A glutamate stood out on one helix of the target, a DUF4398 domain-containing protein from Myxococcota. It placed a negative charge beside a stretch of methionines, in a site formed by helices and a neighbouring loop. The binder was a nanobody that met this site with its third complementarity-determining region (CDR3), part of CDR2 and several framework residues.

Target sequence: MRRPLPWTRLAPALLALALTSACMENGNDYYAEGLRLLGEAERGACDLGFDAASGQAVINASRISTCLEKTKEGLAQLEKAKELGVDHRESNELLEKTRAEVAQMESMLKMVSRMENTQHLD

Starting nanobody sequence: EVQLVESGGGLVQPGGSLRLSCAASGFTFSDYEMSWVRQAPGKGLEWIGRIDEGGSTIYNPSLQSLVTISRDNSKNTLYLQMNSLRAEDTATYYCARRGLYISFLPYWGQGTTVTVSS

Structure prediction before any mutation:
Amino acid sequence: MRRPLPWTRLAPALLALALTSACMENGNDYYAEGLRLLGEAERGACDLGFDAASGQAVINASRISTCLEKTKEGLAQLEKAKELGVDHRESNELLEKTRAEVAQMESMLKMVSRMENTQHLD
Amino acid sequence: EVQLVESGGGLVQPGGSLRLSCAASGFTFSDYEMSWVRQAPGKGLEWIGRIDEGGSTIYNPSLQSLVTISRDNSKNTLYLQMNSLRAEDTATYYCARRGLYISFLPYWGQGTTVTVSS
């Protein structure tokens, strides 16, 4: 892809900071962040409650996609925690179940998208 | 595997009442929040409401006066009571189960059709 850039880049300290941040050595911090993001998704984008802005409780591909995006953010943190050595029964069960639920939501998104397209064919 | 089977749909006259059932298997029913969703012909999906593990309900405000959700955990069955039905309530009705860590509805049944017509 890209060749390594020479040392003449103008912001080598920003690159070092980014690498340091990506290499934080506490997988438990990533696990906690994953839990926080999943909780935010549950209370927000994934809440099937009434949509006050539209005045309707509508389930559509856009709402499913927004929920899925937020859930994947949490999943990515759980994946990183695993990569950094978080490897106990509870964390592995959460990771496996979150992966499975994301896959089911992707199927739901396909189904709902197909239904939305069908209503344009009558 | 999670299985949800709706039943009780059919033809009903305007002003009538109908109770739908959803038989659940493949999971511990009493541990999960459940929802009802419907789709009228040519329309998008509409959330009707949900019932948590302890029986507490939240409804779509536009439908709240028409519907009641209940559950019988001893029979692994979710119910939707509908009253004062109108032609616009003609739809396929689905029950759905919440995900364990994601509150959205990854598991759905095949649906049961309600037709409100003279």

All the structures described here, and every gain, loss or lack of change in binding, were computational estimates rather than measurements. Residues are numbered sequentially along each chain, without an antibody numbering scheme.

## Mutant 1: Y101L

The first substitution was Y to L at position 101 in CDR3, where the tyrosine had rested against target L94. With leucine, the binder was predicted to hold the target about as firmly, and the starting design remained the current lead.

The leucine touched target L94, K97 and T98, and its backbone hydrogen-bonded to target E101. Elsewhere, binder I102 lost contact with target T71 and E101, and binder W47 with target L48. The gains and losses probably offset each other.

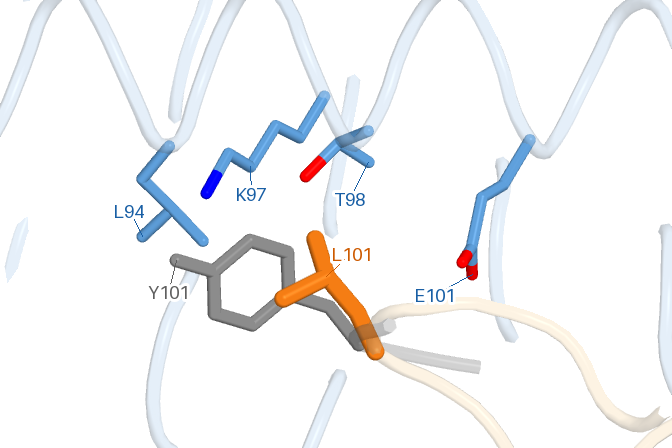
Y to L at binder position 101, with the old side chain in gray, the new one in orange, and target L94, K97, T98 and E101 in blue. In every panel, a dashed line is a polar contact in that particular model; the text follows the consensus of the predictions, so the two can differ.

## Mutant 2: G99T

This mutant carried G to T at position 99, where the CDR3 glycine had only grazed target E101. Its computed binding resembled that of the current lead, and glycine was kept.

The threonine found no lasting partner on the target. Binder W47 traded target L48 for F50, while binder V37 and F104 lost some packing. There appeared to be room for a side chain here, but little to gain from this one.

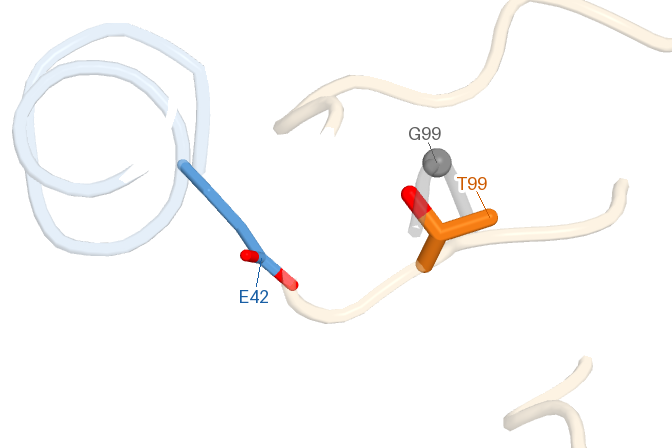
G to T at position 99 near target E42, with the old binder superimposed on the new pose.

## Mutant 3: G99N

The same glycine, at the edge of target E101, was next changed by G to N at position 99. The computed verdict was reduced binding, and the substitution was dropped.

The mutant could not be placed reliably on the target, so no contacts were available to explain the loss. Simply giving up glycine was an unlikely cause, since threonine had been tolerated.

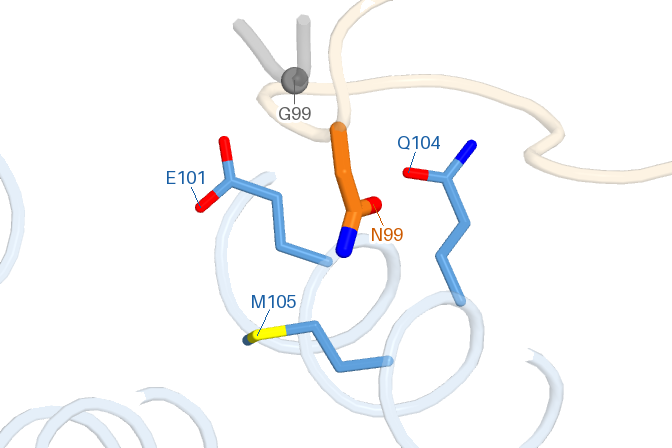
G to N at position 99, shown with target E101, Q104 and M105.

## Mutant 4: G99Y

G to Y at position 99 put an aromatic ring where glycine had brushed target E101. In the modelled complex this was roughly affinity-neutral, leaving the current lead in place.

The tyrosine lay against target K97 and E101, but binder L100 lost its backbone hydrogen bond to that glutamate, and binder W47 and I102 shed some packing. The ring seemed to exchange old contacts for new ones. Its acceptance also argued against size as the trouble with asparagine.

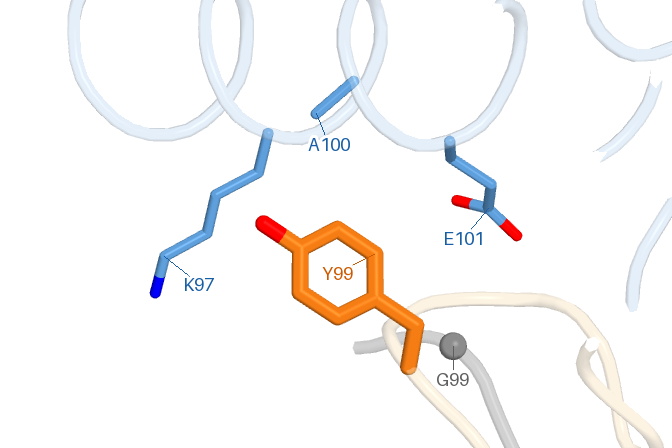
G to Y at position 99, shown with target K97, A100 and E101.

## Mutant 5: L105D

L to D at position 105 replaced a CDR3 leucine that had leaned on target L48 with a short, acidic residue. Introducing it gave far tighter predicted binding, and this mutant became the current lead.

The aspartate sat near target E101, a pairing of like charges that could not explain the gain. Its neighbours, however, had rearranged. Binder Y101 now touched and hydrogen-bonded to target T98, and binder S103, formerly bonded to the backbone of target E42, engaged the target loop at C46, L48 and G49. The aspartate may have favored a better-fitting CDR3 conformation, outweighing some lost framework packing.

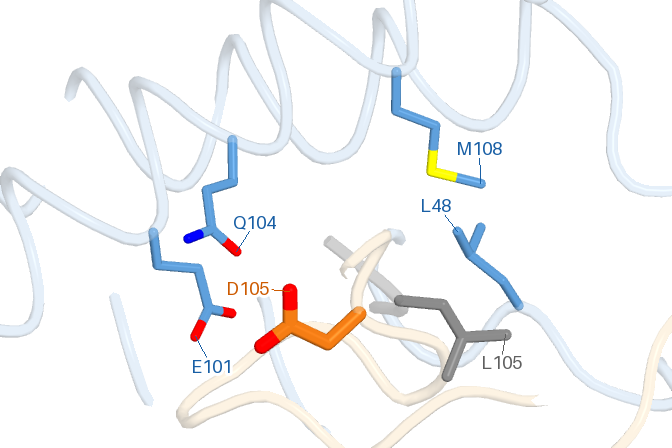
L to D at position 105, shown with target L48, E101, Q104 and M108.

## Mutant 6: S103K

With D105 in place, the next substitution was S to K at position 103. This CDR3 serine had touched target D47 and hydrogen-bonded to the backbone of target C46, L48 and G49. Lysine was predicted to hurt binding and was not retained.

It reached target E42 and D47 and kept the main-chain bond to C46, but the serine's other hydrogen bonds disappeared. The binder also shifted, breaking the backbone bonds from its L45 and W47 to target I59 and A57. A long side chain probably could not fit where the small hydroxyl had met the loop.

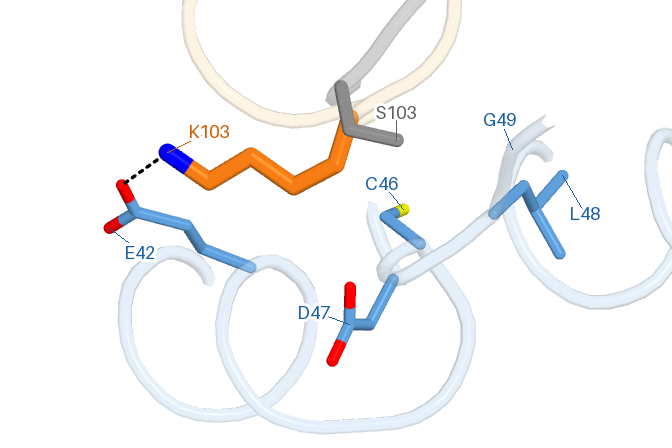
S to K at position 103, shown with target E42, C46, D47, L48 and G49.

## Mutant 7: I102Q

I to Q at position 102 altered a CDR3 residue nestled among target L48, C67, E101 and M105. With glutamine, the binder was expected to hold the target far less firmly, so isoleucine stayed.

No dependable arrangement of the complex emerged. The isoleucine's surroundings had been largely nonpolar, however, and burying an amide there would probably have stripped it of water without supplying enough hydrogen bonds in return.

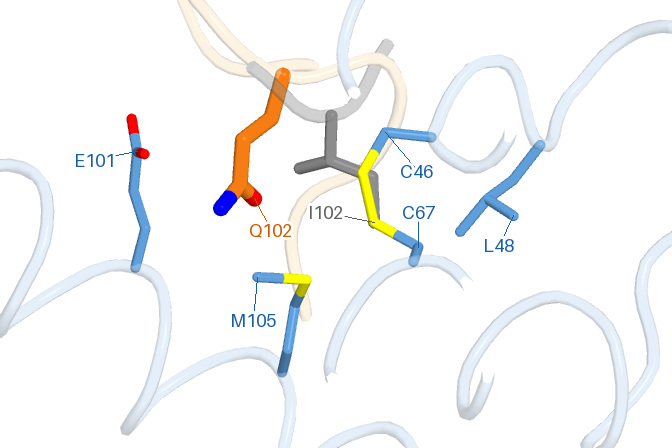
I to Q at position 102, shown with target C46, L48, C67, E101 and M105.

## Mutant 8: L100N

L to N at position 100 removed a CDR3 leucine that lay against target K97 and hydrogen-bonded through its backbone to target E101. Predicted binding trailed far behind that of the current lead, and the mutant was set aside.

Its position on the target was too uncertain for contacts to be read. A lysine offers a hydrocarbon stalk as well as a charged tip, and the short, polar asparagine may have covered that stalk poorly.

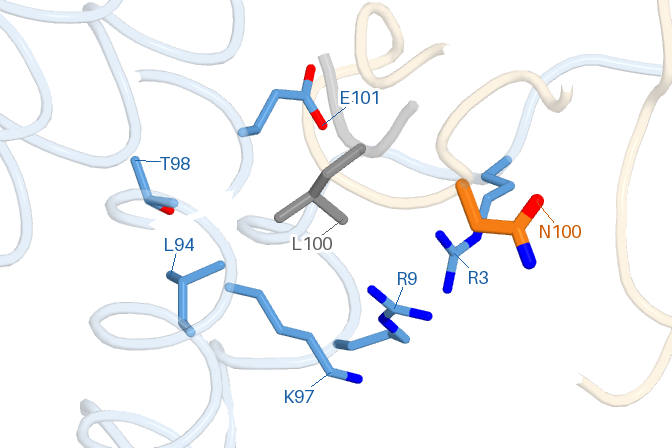
L to N at position 100, overlaid on the earlier design's pose, with target R3, R9, L94, K97, T98 and E101.

## Mutant 9: L100E

L to E at position 100 placed an acid where leucine had met target K97. The computed verdict was greatly reduced binding, and leucine was kept.

The glutamate formed salt bridges with target K97 and R3, but it also approached the negative charge of target E101. Binder Y101 lost its hold on target T98, and binder I102 parted from target L48. Ion pairs at a protein surface are often worth little, and these apparently did not repay the repulsion and lost packing.

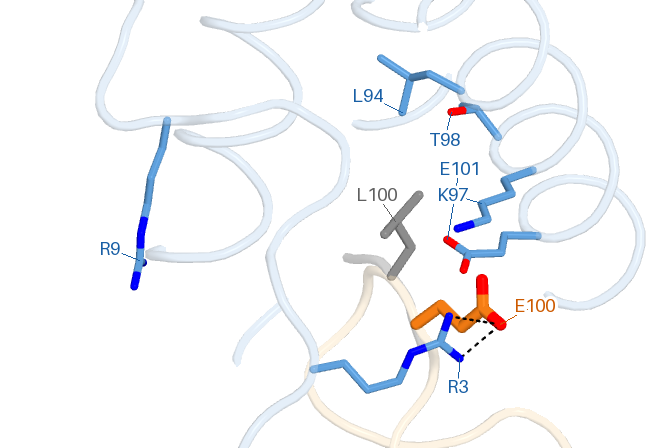
L to E at position 100, shown with target R3, R9, L94, K97, T98 and E101.

## Mutant 10: I58S

I to S at position 58 changed a CDR2 residue that had made no consistent contact with the target. In the modelled complex the substitution was affinity-enhancing, and S58 joined D105 in the current lead.

The serine made no consistent contact either, so the interface offered no direct explanation. A small polar residue may have suited this part of the nanobody better than a hydrophobic one.

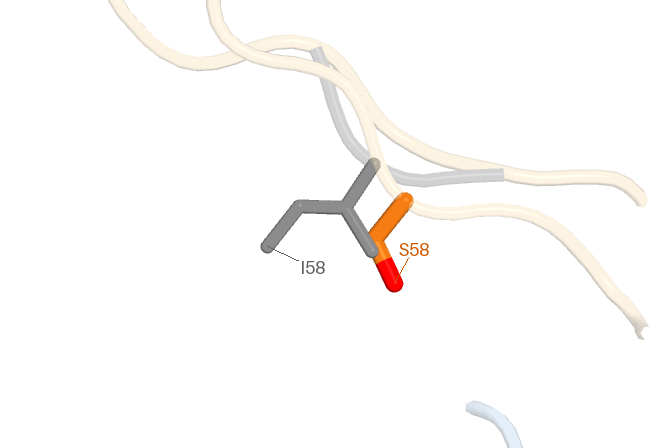
I to S at position 58, with no target residue near enough to be drawn.

## Mutant 11: Y101R

The next substitution was Y to R at position 101. In the current lead, the tyrosine touched target L38, T71, T98 and E101 and hydrogen-bonded to T98. Introducing arginine gave far looser predicted binding, and it was rejected.

The arginine formed salt bridges with target E42 and E101 but gave up most of the ring's packing. Binder R98 lost its own bridge to target E42, and binder L100 its backbone bond to target E101. Since leucine had been tolerated in the starting design, this position probably needed nonpolar surface more than a charge competing for partners already in use.

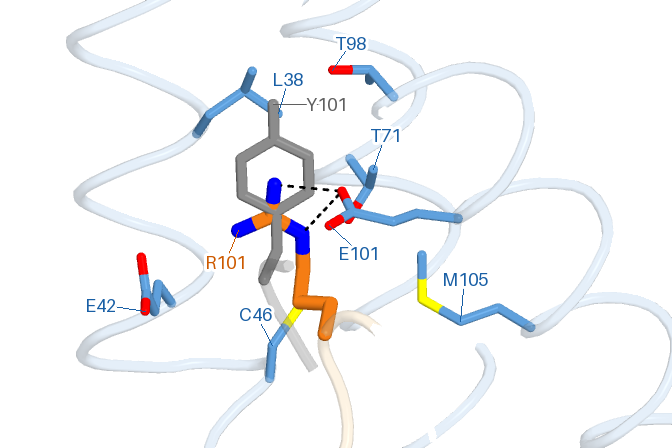
Y to R at position 101, shown with target L38, E42, T71, T98 and E101.

## Mutant 12: I102F

I to F at position 102 enlarged the side chain lodged among target L48, C67, E101 and M105. The change was predicted to hurt binding, and the current lead stood.

The phenylalanine kept the nonpolar partners and reached target M108. It no longer packed against target E101, although the backbone hydrogen bond survived. The penalty was milder than with glutamine, suggesting that the pocket favored hydrophobic residues and, among them, the compact shape of isoleucine.

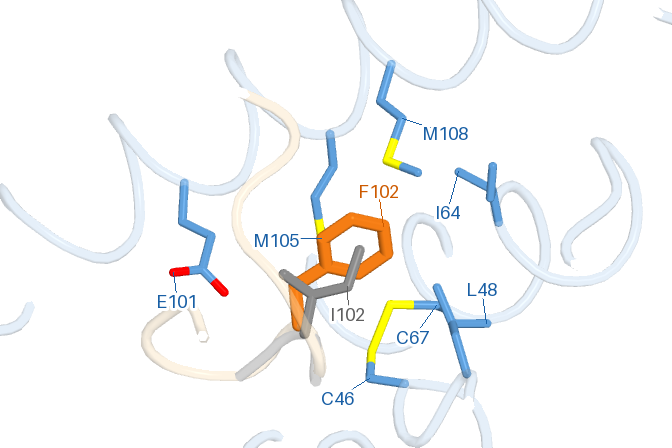
I to F at position 102, shown with target L48, C67, E101, M105 and M108.

## Mutant 13: S103V

S to V at position 103 removed the hydroxyl from a residue that touched target D47 and bonded to the backbone of target C46 and L48. With valine, the binder was predicted to hold the target far less firmly, and serine was retained.

The valine lay against target L48 and M105 with none of those hydrogen bonds, while binder Y101 lost target L38 and T71. Together with the lysine result, this suggested that position 103 needed both small size and the ability to bond to the loop.

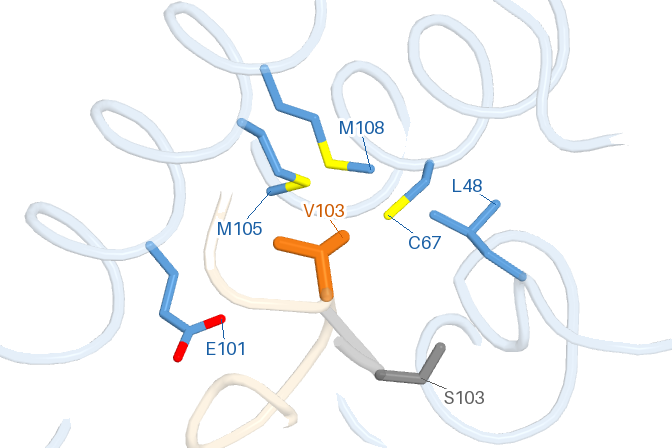
S to V at position 103, with the old binder superimposed on the new pose, beside target L48, C67, E101, M105 and M108.

## Mutant 14: P106L

P to L at position 106 replaced a CDR3 proline that had rested on target M108. Computed binding fell far short of that of the current lead, so proline stayed.

The leucine touched target E101, Q104 and M105, but the binder moved, and its L45 and W47 lost their backbone bonds to target I59 and A57. Proline restricts the main chain, and it may have held CDR3 in a shape that let the framework dock at the same time.

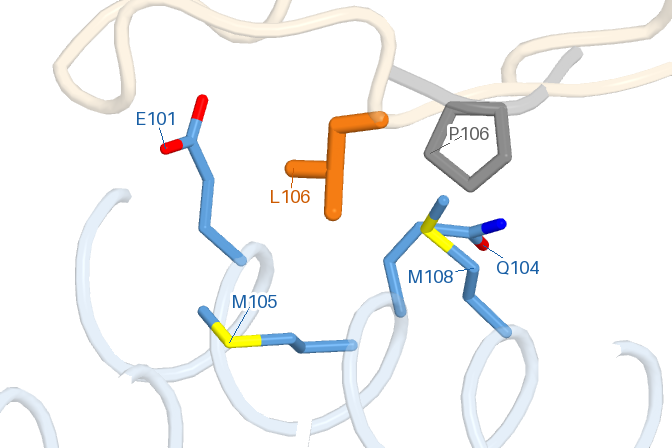
P to L at position 106, shown with target E101, Q104, M105 and M108.

## Mutant 15: L100D

L to D at position 100 exchanged the leucine beside target K97 for a short acid. The predicted verdict was sharply reduced binding, and the substitution was discarded.

The aspartate touched target K97 and formed a salt bridge with it, but also lay close to target E101. Binder Y101 lost its contact with target T71 and its hydrogen bond to T98. Repulsion may have contributed, but neutral asparagine had also fared very poorly, making lost hydrophobic character the likelier common cause.

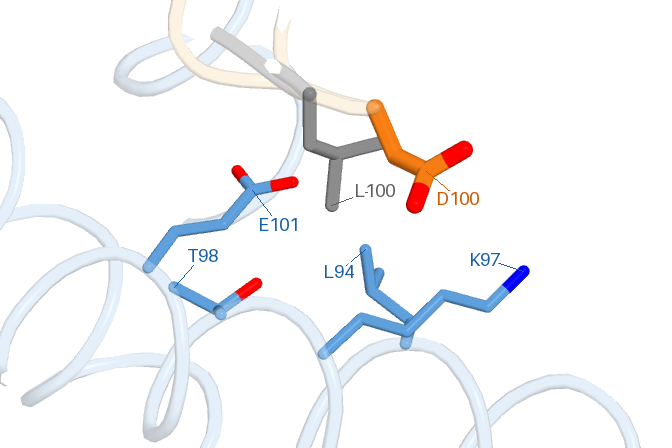
L to D at position 100, shown with target L94, K97, T98 and E101.

## Mutant 16: L100M

L to M at position 100 put an unbranched, nonpolar side chain in place of the leucine against target K97. In the modelled complex this was affinity-reducing, and it was not carried forward.

The methionine preserved the leucine's contacts and added target L94, although binder L45 lost target M115. Its nonpolar character probably explained why it cost less than the polar replacements, while its flexibility may have made it a poorer fit than leucine.

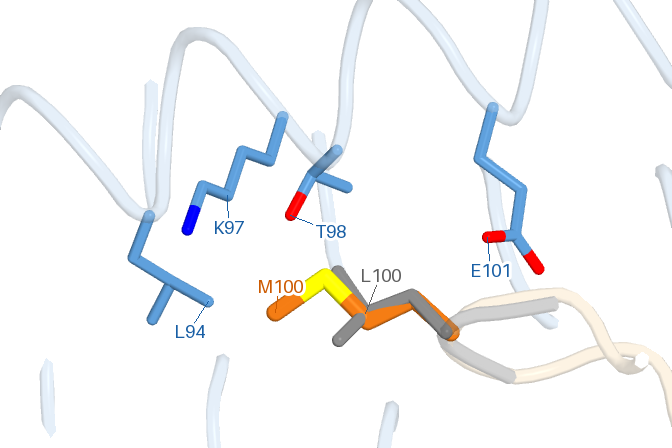
L to M at position 100, shown with target L94, K97, T98 and E101.

## Mutant 17: F104I

F to I at position 104 removed a CDR3 ring that had packed against target L48, I59 and M108. Introducing isoleucine gave tighter predicted binding, and the mutant became the current lead.

The isoleucine only skimmed the same residues, and binder L45 lost target M115, so the contacts did not account for the gain. The smaller side chain may have relieved crowding.

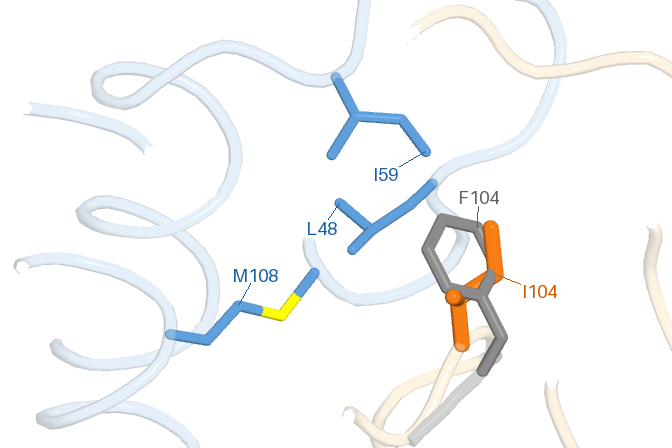
F to I at position 104, shown with target L48, I59 and M108.

## What the predictions favored

The best design overall was mutant 17, which combined I to S at position 58, F to I at position 104 and L to D at position 105. Its predicted binding was far better than that of the starting nanobody.

Final nanobody sequence: EVQLVESGGGLVQPGGSLRLSCAASGFTFSDYEMSWVRQAPGKGLEWIGRIDEGGSTSYNPSLQSLVTISRDNSKNTLYLQMNSLRAEDTATYYCARRGLYISIDPYWGQGTTVTVSS

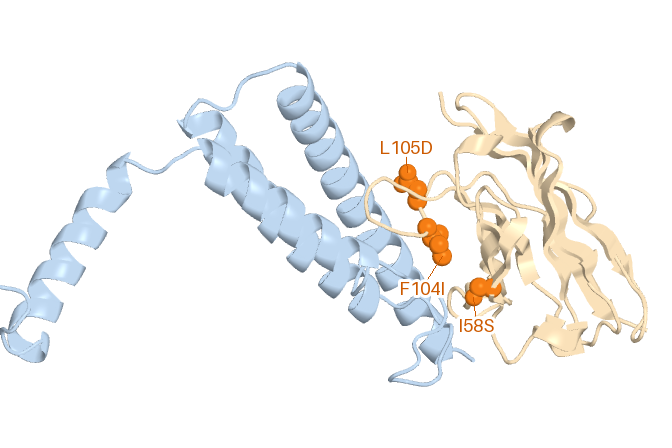
The whole final complex, with the target in pale blue, the binder in pale orange and the side chains that differ from the start as orange spheres.

The predictions favored a CDR3 that met target E101 with backbone hydrogen bonds from positions 100 to 102 and covered the surrounding surface with largely nonpolar side chains: leucine at 100, tyrosine at 101 and isoleucine at 102. They also favored serine at 103, bonded to the target loop, and proline at 106. Aspartate at 105, isoleucine at 104 and serine at 58 were preferred for reasons their own contacts did not reveal, while no replacement tried at 99 improved on glycine. Around this core, binder L45 and W47 paired with the backbone of target I59 and A57, and binder R50 and R98 formed salt bridges with target D47 and E42, although none of these supporting positions was varied.

The changes to avoid were polar or charged residues at binder position 100, arginine at 101, a polar or bulkier residue at 102, and replacements at 103 or 106 that broke hydrogen bonds to the target loop. At positions 100 and 101, even new salt bridges did not make up, in predicted binding, for the close packing they displaced.